Biochemist: A tryptophan sits in a loop at this site on the target, a bacterial cupin type-2 domain-containing protein. The binder is a nanobody, numbered sequentially rather than by an antibody scheme.

The target is: MVIDWSKLPAVPGMRPGSVRRGICADQISAVQIEVAADAEFDGKTHWHEHEQILVVVSGFCKIVIDGQTMTARQGDLVFFPSKSRHAVIGTGPEGCVYYELFAPARPDQLPGWVGSSPLRFD

The starting nanobody is: EVQLVESGGGLVQPGGSLTLSCAASGSLSDYYGIAWYRQAPGKKRELVAGIVLEAFTHYMDSVKGRFTISRDNAKNSVYLQMNSLRAEDTAVYYCAAILAYKEGRLYWGQGTLVTVSS

Predicted starting complex, target first:
């Protein structure tokens, strides 16, 4: 099945100025995040047991993983180990678009989720 | 307006099986996803299983291997096959749906009671 993101419902992402669309299978889930150039970033990290991959589709984003800051650009793949303390902390002047993949799956990111979040904060 | 009608609830002994049905208005192709939630007395409503688009299914951990969600486009229906039922599965089961191209609003059915008791 080929997914057309434009046909999926858009919901607010984790940060003001971001939009999320998603799918969730049994073992893996995927989201598309669109980050506006004027999105707000609080620098607050979170962690979860899921392994996570972020793929930059356009623009760039600034990321922190376990205290180390890095920039990811179009075509880059970023791996987040299980329980790593991480956040997207910035974007470029035109914003960015990225995909995130999770294993195990994260149904809590679907539109209309009712229930607890697996996100933890120190 | 979205209309969802659940059926198939009832009384069953531990280890038994039930099939729940959710009949949806319109065409299932108009939906982003349909899910089953459940709510036991005094507890918050929780996701049981969902199907996104035609085939992306997901389950809460406690029902994996026992419950199967499926859809039948010709009947505009989504099913929850519940096997190896346990007392803790006792709850009102709700069908919930989200339309494609729409905001992420959930639409709810009225629920069907499942009681698992010796």
């Amino acid at each position: 099945m080929v997914i057309d993101w434009s046909k999926l419902p858009a919901v607010p992402g984790m940060r003001p100025g971001s939009v999320r669309r998603g799918i969730c299978a049994d073992q893996i889930s995927a989201v598309q995040i669109e980050v506006a150039a004027d999105a707000e970033f609080d620098g607050k990290t979170h962690w979860h047991e899921h392994e996570q991959i972020l793929v930059v589709v356009s623009g760039f984003c600034k990321i922190v993983i376990d205290g180390q800051t890095m920039t990811a650009r179009q075509g880059d793949l970023v791996f987040f180990p299980s329980k790593s303390r991480h956040a997207v902390i910035g974007t470029g002047p035109e914003g960015c678009v990225y995909y995130e993949l999770f294993a195990p799956a994260r149904p809590d990111q679907l539109p209309g989720w009712v229930g607890s979040s697996p996100l933890r904060f120190d | 307006e979205v209309q969802l009608v659940e059926s198939g609830g009832g009384l069953v002994q531990p280890g038994g099986s039930l099939t729940l049905s959710c009949a949806a208005s319109g065409s299932l192709s108009d939906y982003y996803g349909i899910a089953w939630y459940r709510q036991a007395p005094g507890k918050k409503r929780e996701l049981v299983a969902g199907i996104v688009l035609e085939a992306f299914t997901h389950y809460m951990d406690s029902v994996k291997g026992r419950f199967t969600i499926s859809r039948d486009n010709a009947k505009n229906s989504v099913y929850l096959q519940m096997n190896s039922l346990r007392a803790e599965d006792t709850a009102v089961y709700y069908c919930a749906a989200i339309l494609a191209y729409k905001e992420g609003r959930l639409y709810w059915g009225q629920g069907t009671l499942v009681t698992v008791s010796s």

How do they meet?

Structural biologist: That tryptophan, target W113, lies against the nanobody's framework L47, while the three CDR loops cover a largely nonpolar surface nearby. Every structure and outcome here is a computed prediction, untested by experiment. Each variant alters the best nanobody so far, the incumbent.

Biochemist: In CDR3, I98 rests on target P111. Tighter or looser binding after I98→L?

Structural biologist: Looser, by prediction, and no reliable pose emerges. Isoleucine's branching may fit the proline better.

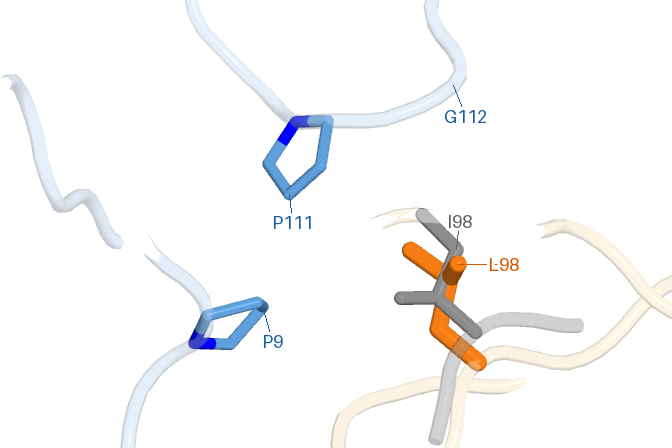
I98→L near target P9, P111 and G112, with the old side chain gray, the new one orange and target residues blue. In every panel, a dashed line is a polar contact in that particular model; a bond that most other predictions lack is treated as absent in the text.

Biochemist: Besides I98, take CDR2's E54, against target M1, and CDR3's K102, grazing target P9 and A10. Would E54→W + I98→Q + K102→L leave binding unaffected?

Structural biologist: No, predicted binding drops sharply. The complex is uncertain, so no single substitution takes the blame.

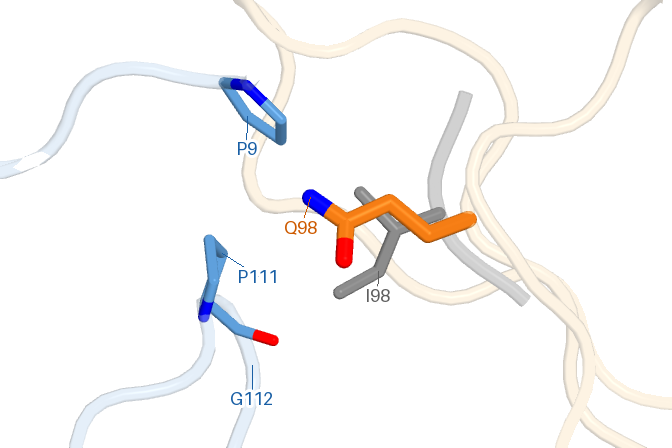
I98→Q near target P9, P111 and G112.

Biochemist: CDR3's E103 only brushes target P9. Which binds more strongly, E103→V or the incumbent?

Structural biologist: The incumbent, by a wide predicted margin. The variant has no dependable pose, and that faint contact doesn't explain the loss.

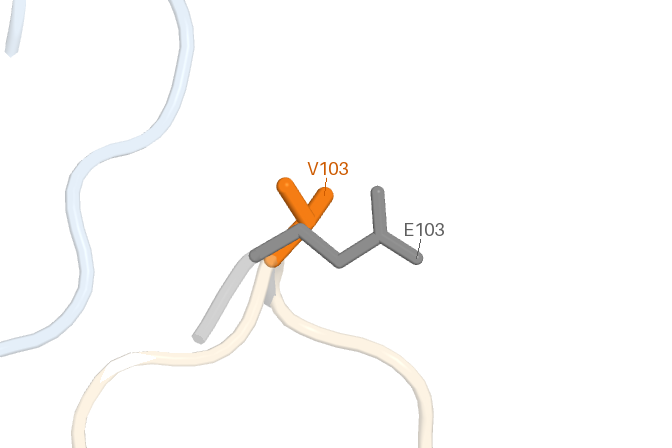
E103→V, with no target residue close enough to draw.

Biochemist: CDR2's T57 shares a backbone hydrogen bond with target D26. Up, down or flat for T57→N?

Structural biologist: Flat, as modelled. The bond persists, presumably because it needs no particular side chain. T57 stays.

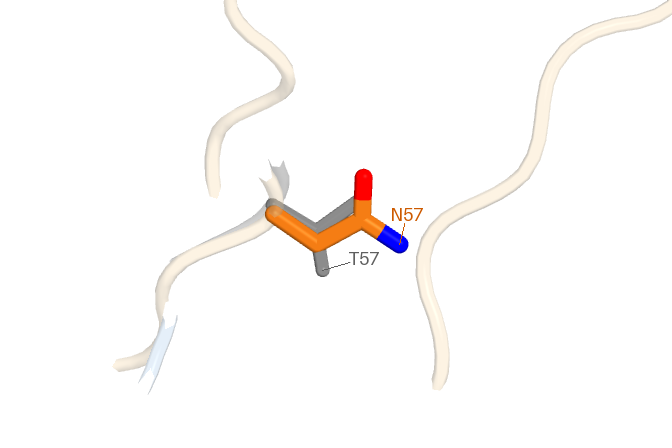
T57→N, with no target residue within drawing range.

Biochemist: CDR1's Y32 contacts target L8, P9 and P111 and hydrogen-bonds to the backbone of target G22. Would Y32→M raise or lower binding?

Structural biologist: It is expected to lower it greatly, leaving no trustworthy pose. Methionine lacks both the ring and the hydroxyl, which probably anchor this position.

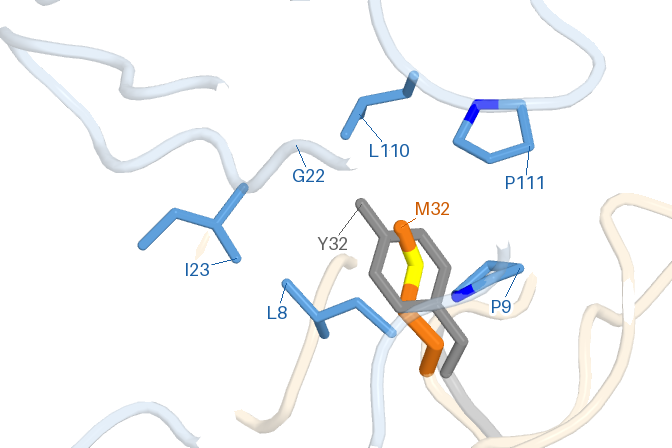
Y32→M among target L8, P9, G22 and P111.

Biochemist: Back to E103, at the fringe of target P9. Would binding suffer with E103→Y?

Structural biologist: Yes, severely in the prediction, and the pose is unresolved. With valine also losing, the negative charge may matter, though the contacts don't show why.

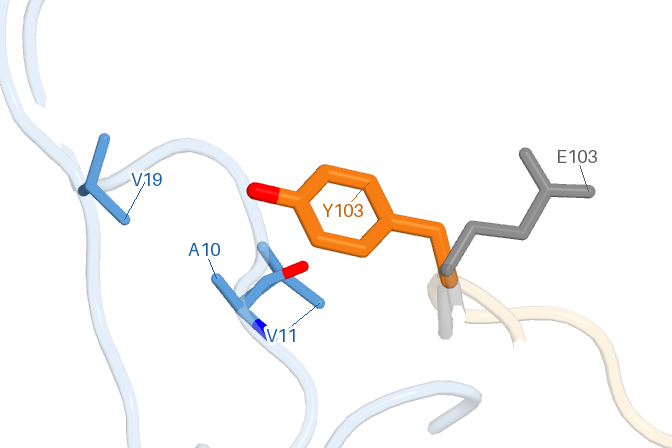
E103→Y near target A10, V11 and V19.

Biochemist: CDR2's F56 lies across target M1, I3, I23 and A25. Tighter or looser after F56→L?

Structural biologist: Tighter, as computed, making this the incumbent. Leucine keeps target M1 and I23. It touches less, so perhaps a smaller aliphatic group simply fits this nonpolar patch more comfortably.

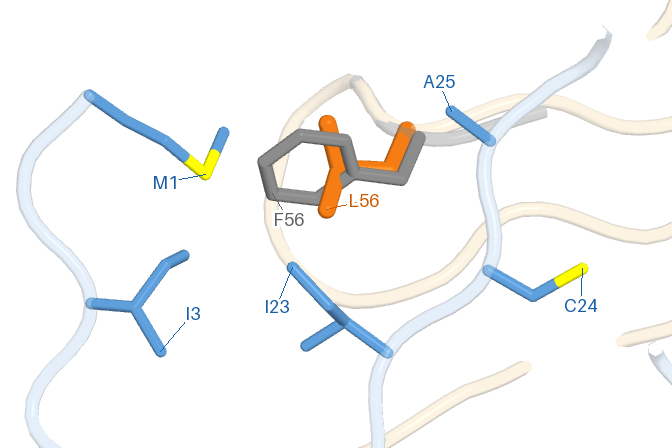
F56→L against target M1, I3, I23 and A25.

Biochemist: K102 skims target P9 and A10. Is it true that K102→S leaves binding unaffected?

Structural biologist: Yes, predicted binding is essentially unchanged, so the incumbent stands. Serine is equally peripheral, and a new backbone hydrogen bond between binder Y101 and target K7 brings no evident benefit.

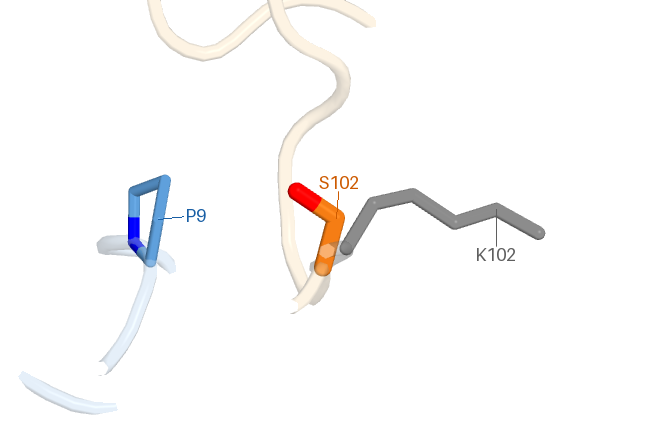
K102→S beside target P9.

Biochemist: CDR2's H58 meets target C24. In CDR3, L99 grazes target P9 and Y101 leans on target K7. How does H58→A + L99→K + Y101→S rank against the incumbent?

Structural biologist: The incumbent is predicted to bind far more strongly. All three new residues make only glancing contact, and binder V52 loses target I23. Shrinking two rings probably costs packing, but the effects aren't separable.

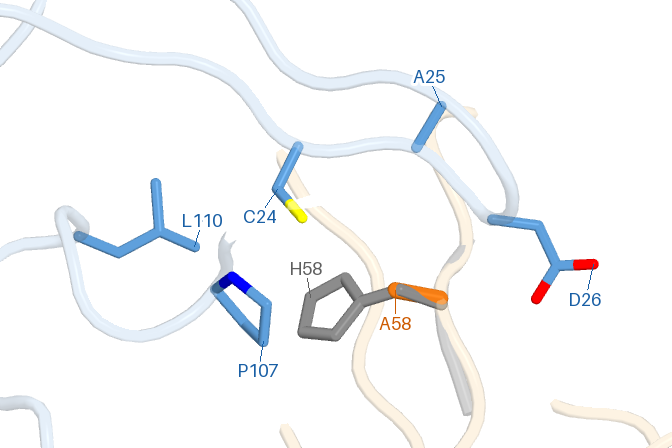
H58→A near target C24, A25 and D26.

Biochemist: Y32 has its nonpolar contacts and its bond to target G22, while E54 now hardly reaches target M1. Up, down or flat for Y32→F + E54→Y?

Structural biologist: Far down, by prediction. F32 keeps target L8 and P9 but loses P111 and the G22 bond, and Y54 stays marginal. Binder H58 gains a hydrogen bond to the backbone of target A25, but binder L47, V52 and W108 each lose packing. The missing hydroxyl at 32 is a plausible cause, though it isn't isolated.

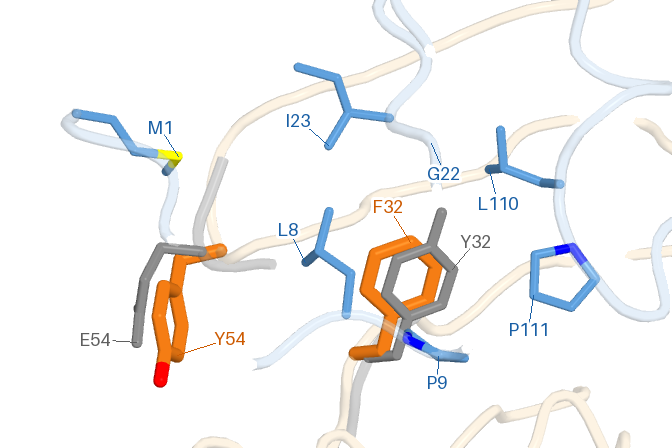
Y32→F + E54→Y with target M1, L8, P9, G22 and P111.

Biochemist: In CDR2, L53 nestles against target M1 and L8, and Y59 brushes target D26. Would L53→K + Y59→D raise or lower binding?

Structural biologist: Lower it greatly, the prediction says, with no credible pose. Lysine may be unwelcome among nonpolar residues, and aspartate may repel target D26.

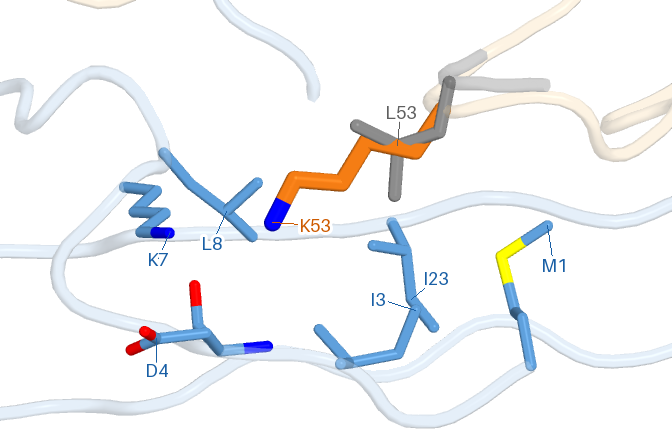
L53→K laid onto the earlier design's pose, near target M1, I3, L8 and I23.

Biochemist: Y101 rests on target K7, with K102 skirting target P9 and A10. Would binding suffer with Y101→Q + K102→S?

Structural biologist: No, modelled binding improves, and both substitutions carry forward. Q101 still lies against target K7 and hydrogen-bonds to the backbone of target S6 and K7, while S102 remains peripheral. Since K102→S alone is neutral, glutamine likely supplies the gain, its amide suiting exposed backbone.

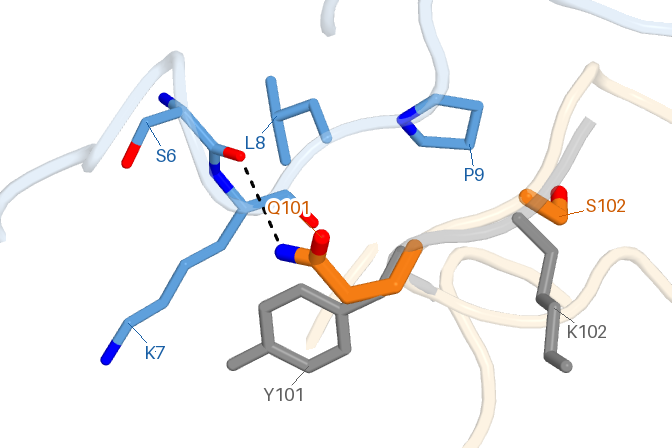
Y101→Q + K102→S along target S6, K7, L8 and P9.

Biochemist: L56 now covers target M1, I23 and A25, I98 meets target P111, and Q101 holds those bonds. Tighter or looser after L56→Y + I98→Y + Q101→D?

Structural biologist: Much looser, as computed, without a reliable pose. The tyrosines may crowd their sites, and aspartate lacks the amide's donor, but any of the three could be responsible.

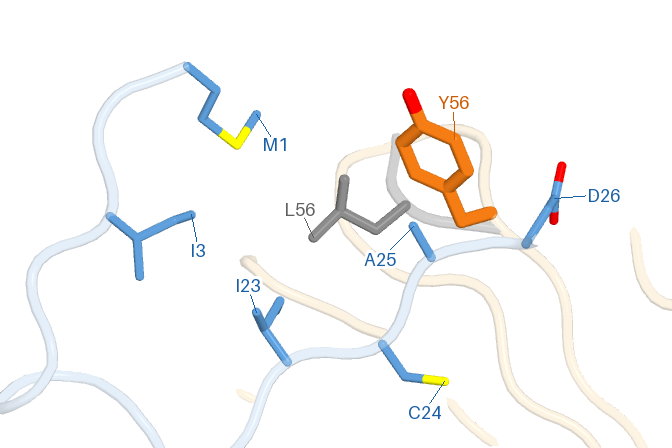
L56→Y near target M1, I3, I23 and A25.

Biochemist: H58 touches target C24 and P107. In CDR3, A100 just reaches target K7, and E103 grazes target A10 and V11. Would H58→F + A100→L + E103→D leave binding unaffected?

Structural biologist: No, predicted binding rises, and this becomes the incumbent. F58 adds target L110, L100 settles against target K7, and D103 stays marginal but acidic. Binder Y37 gains a hydrogen bond to the backbone of target G112, and binder L53 and M60 reach target I3 and P107, respectively. Q101 gives up its side-chain bonds to target S6 and K7. Added nonpolar packing probably outweighs that loss, though the credit is shared.

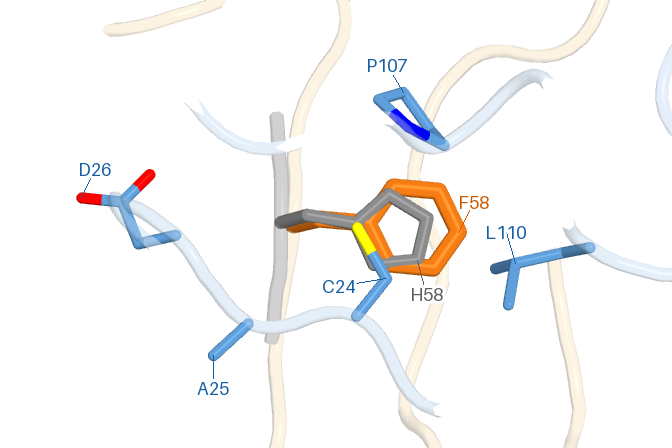
H58→F among target C24, P107 and L110.

Biochemist: Q101 now lies against target K7, with a hydrogen bond between their backbones. Which is stronger, Q101→E or the incumbent?

Structural biologist: Neither; they are predicted to be equivalent, so Q101 stays. Glutamate keeps both contacts, which apparently don't require the amide.

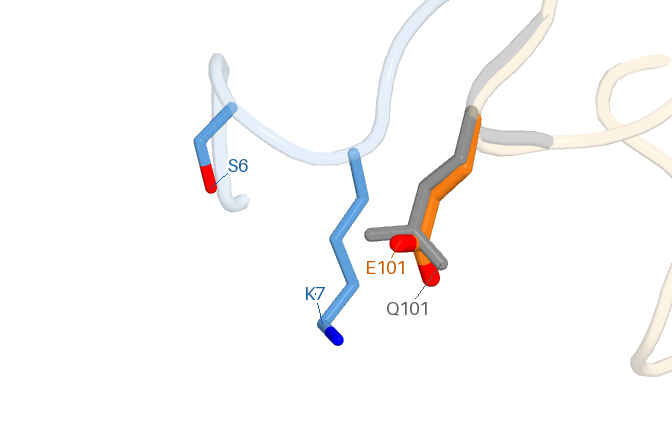
Q101→E beside target S6 and K7.

Biochemist: L100 also presses on target K7. Up, down or flat for L100→G?

Structural biologist: Down, as modelled. Glycine only skims target K7, L8 and P9. Binder Y37 loses its bond to target G112, and binder M60 and I98 lose target W113 and P9, respectively. Leucine likely covers the lysine's hydrocarbon stem, while glycine may also loosen the loop.

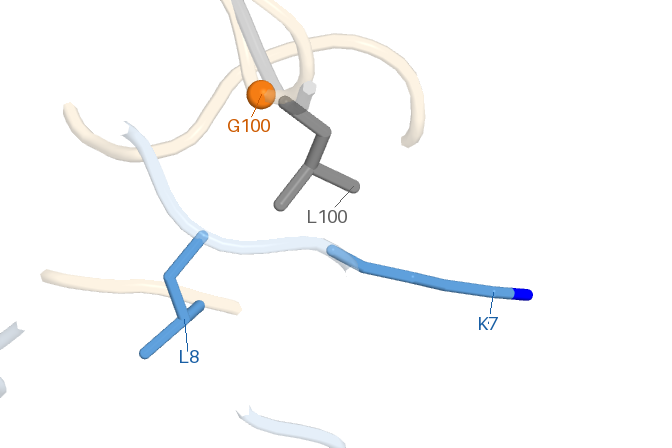
L100→G beside target K7 and L8.

Biochemist: Y32 still meets target L8, P9, G22 and P111, Q101 sits on target K7, and CDR3's G104 brushes target P9 and P111. Would Y32→M + Q101→W + G104→V raise or lower binding?

Structural biologist: It is expected to lower it greatly. W101 adds target S6, V104 contacts target V11 and P111, and binder L47 reaches target P107. But M32 loses target L8 and the G22 bond, binder L53 loses target I3 and L8, and binder Y37 loses its hydrogen bond. Y32→M is the likeliest cause, given its earlier result alone.

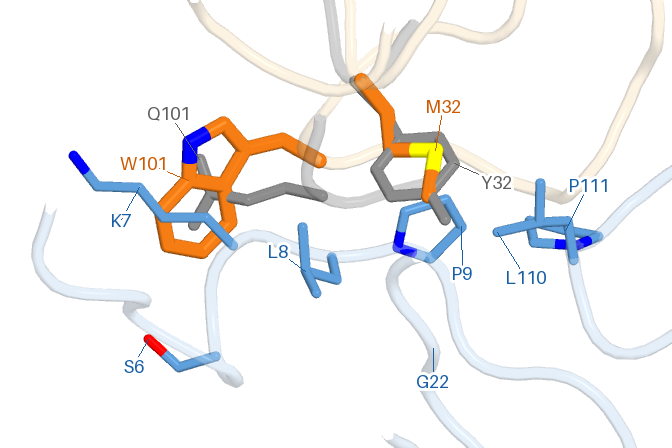
Y32→M + Q101→W with target S6, K7, L8, P9, G22 and P111.

Biochemist: Which design is best overall?

Structural biologist: The one carrying F56→L + H58→F + A100→L + Y101→Q + K102→S + E103→D. It is predicted to bind far better than the start, with a confidently modelled interface.

Its sequence is: EVQLVESGGGLVQPGGSLTLSCAASGSLSDYYGIAWYRQAPGKKRELVAGIVLEALTFYMDSVKGRFTISRDNAKNSVYLQMNSLRAEDTAVYYCAAILLQSDGRLYWGQGTLVTVSS

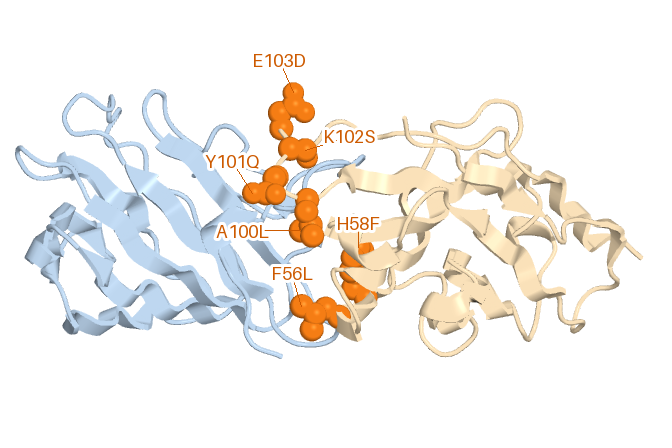
The whole final complex, with the target pale blue, the binder pale orange and side chains that differ from the start as orange spheres.

Biochemist: So what does this target want from a binder?

Structural biologist: The predictions favor well-fitted nonpolar side chains, supported by hydrogen bonds to the target's backbone. That means tyrosine at binder 32, spanning target L8, P9 and P111 and bonding to G22, and isoleucine at 98 against the same prolines. Leucine suits 56, over target M1, I23 and A25, and 100, along target K7. Leucine at 53 and phenylalanine at 58 also look favorable, though only from combined substitutions. Framework Y37, L47 and M60 hold the loop around target W113.

They also favor glutamine or glutamate at 101 and an acid at 103, while 57 and 102 tolerate the small polar replacements tried. They argue against replacing Y32 or I98, an aromatic ring at 56, glycine at 100, and valine or tyrosine at 103.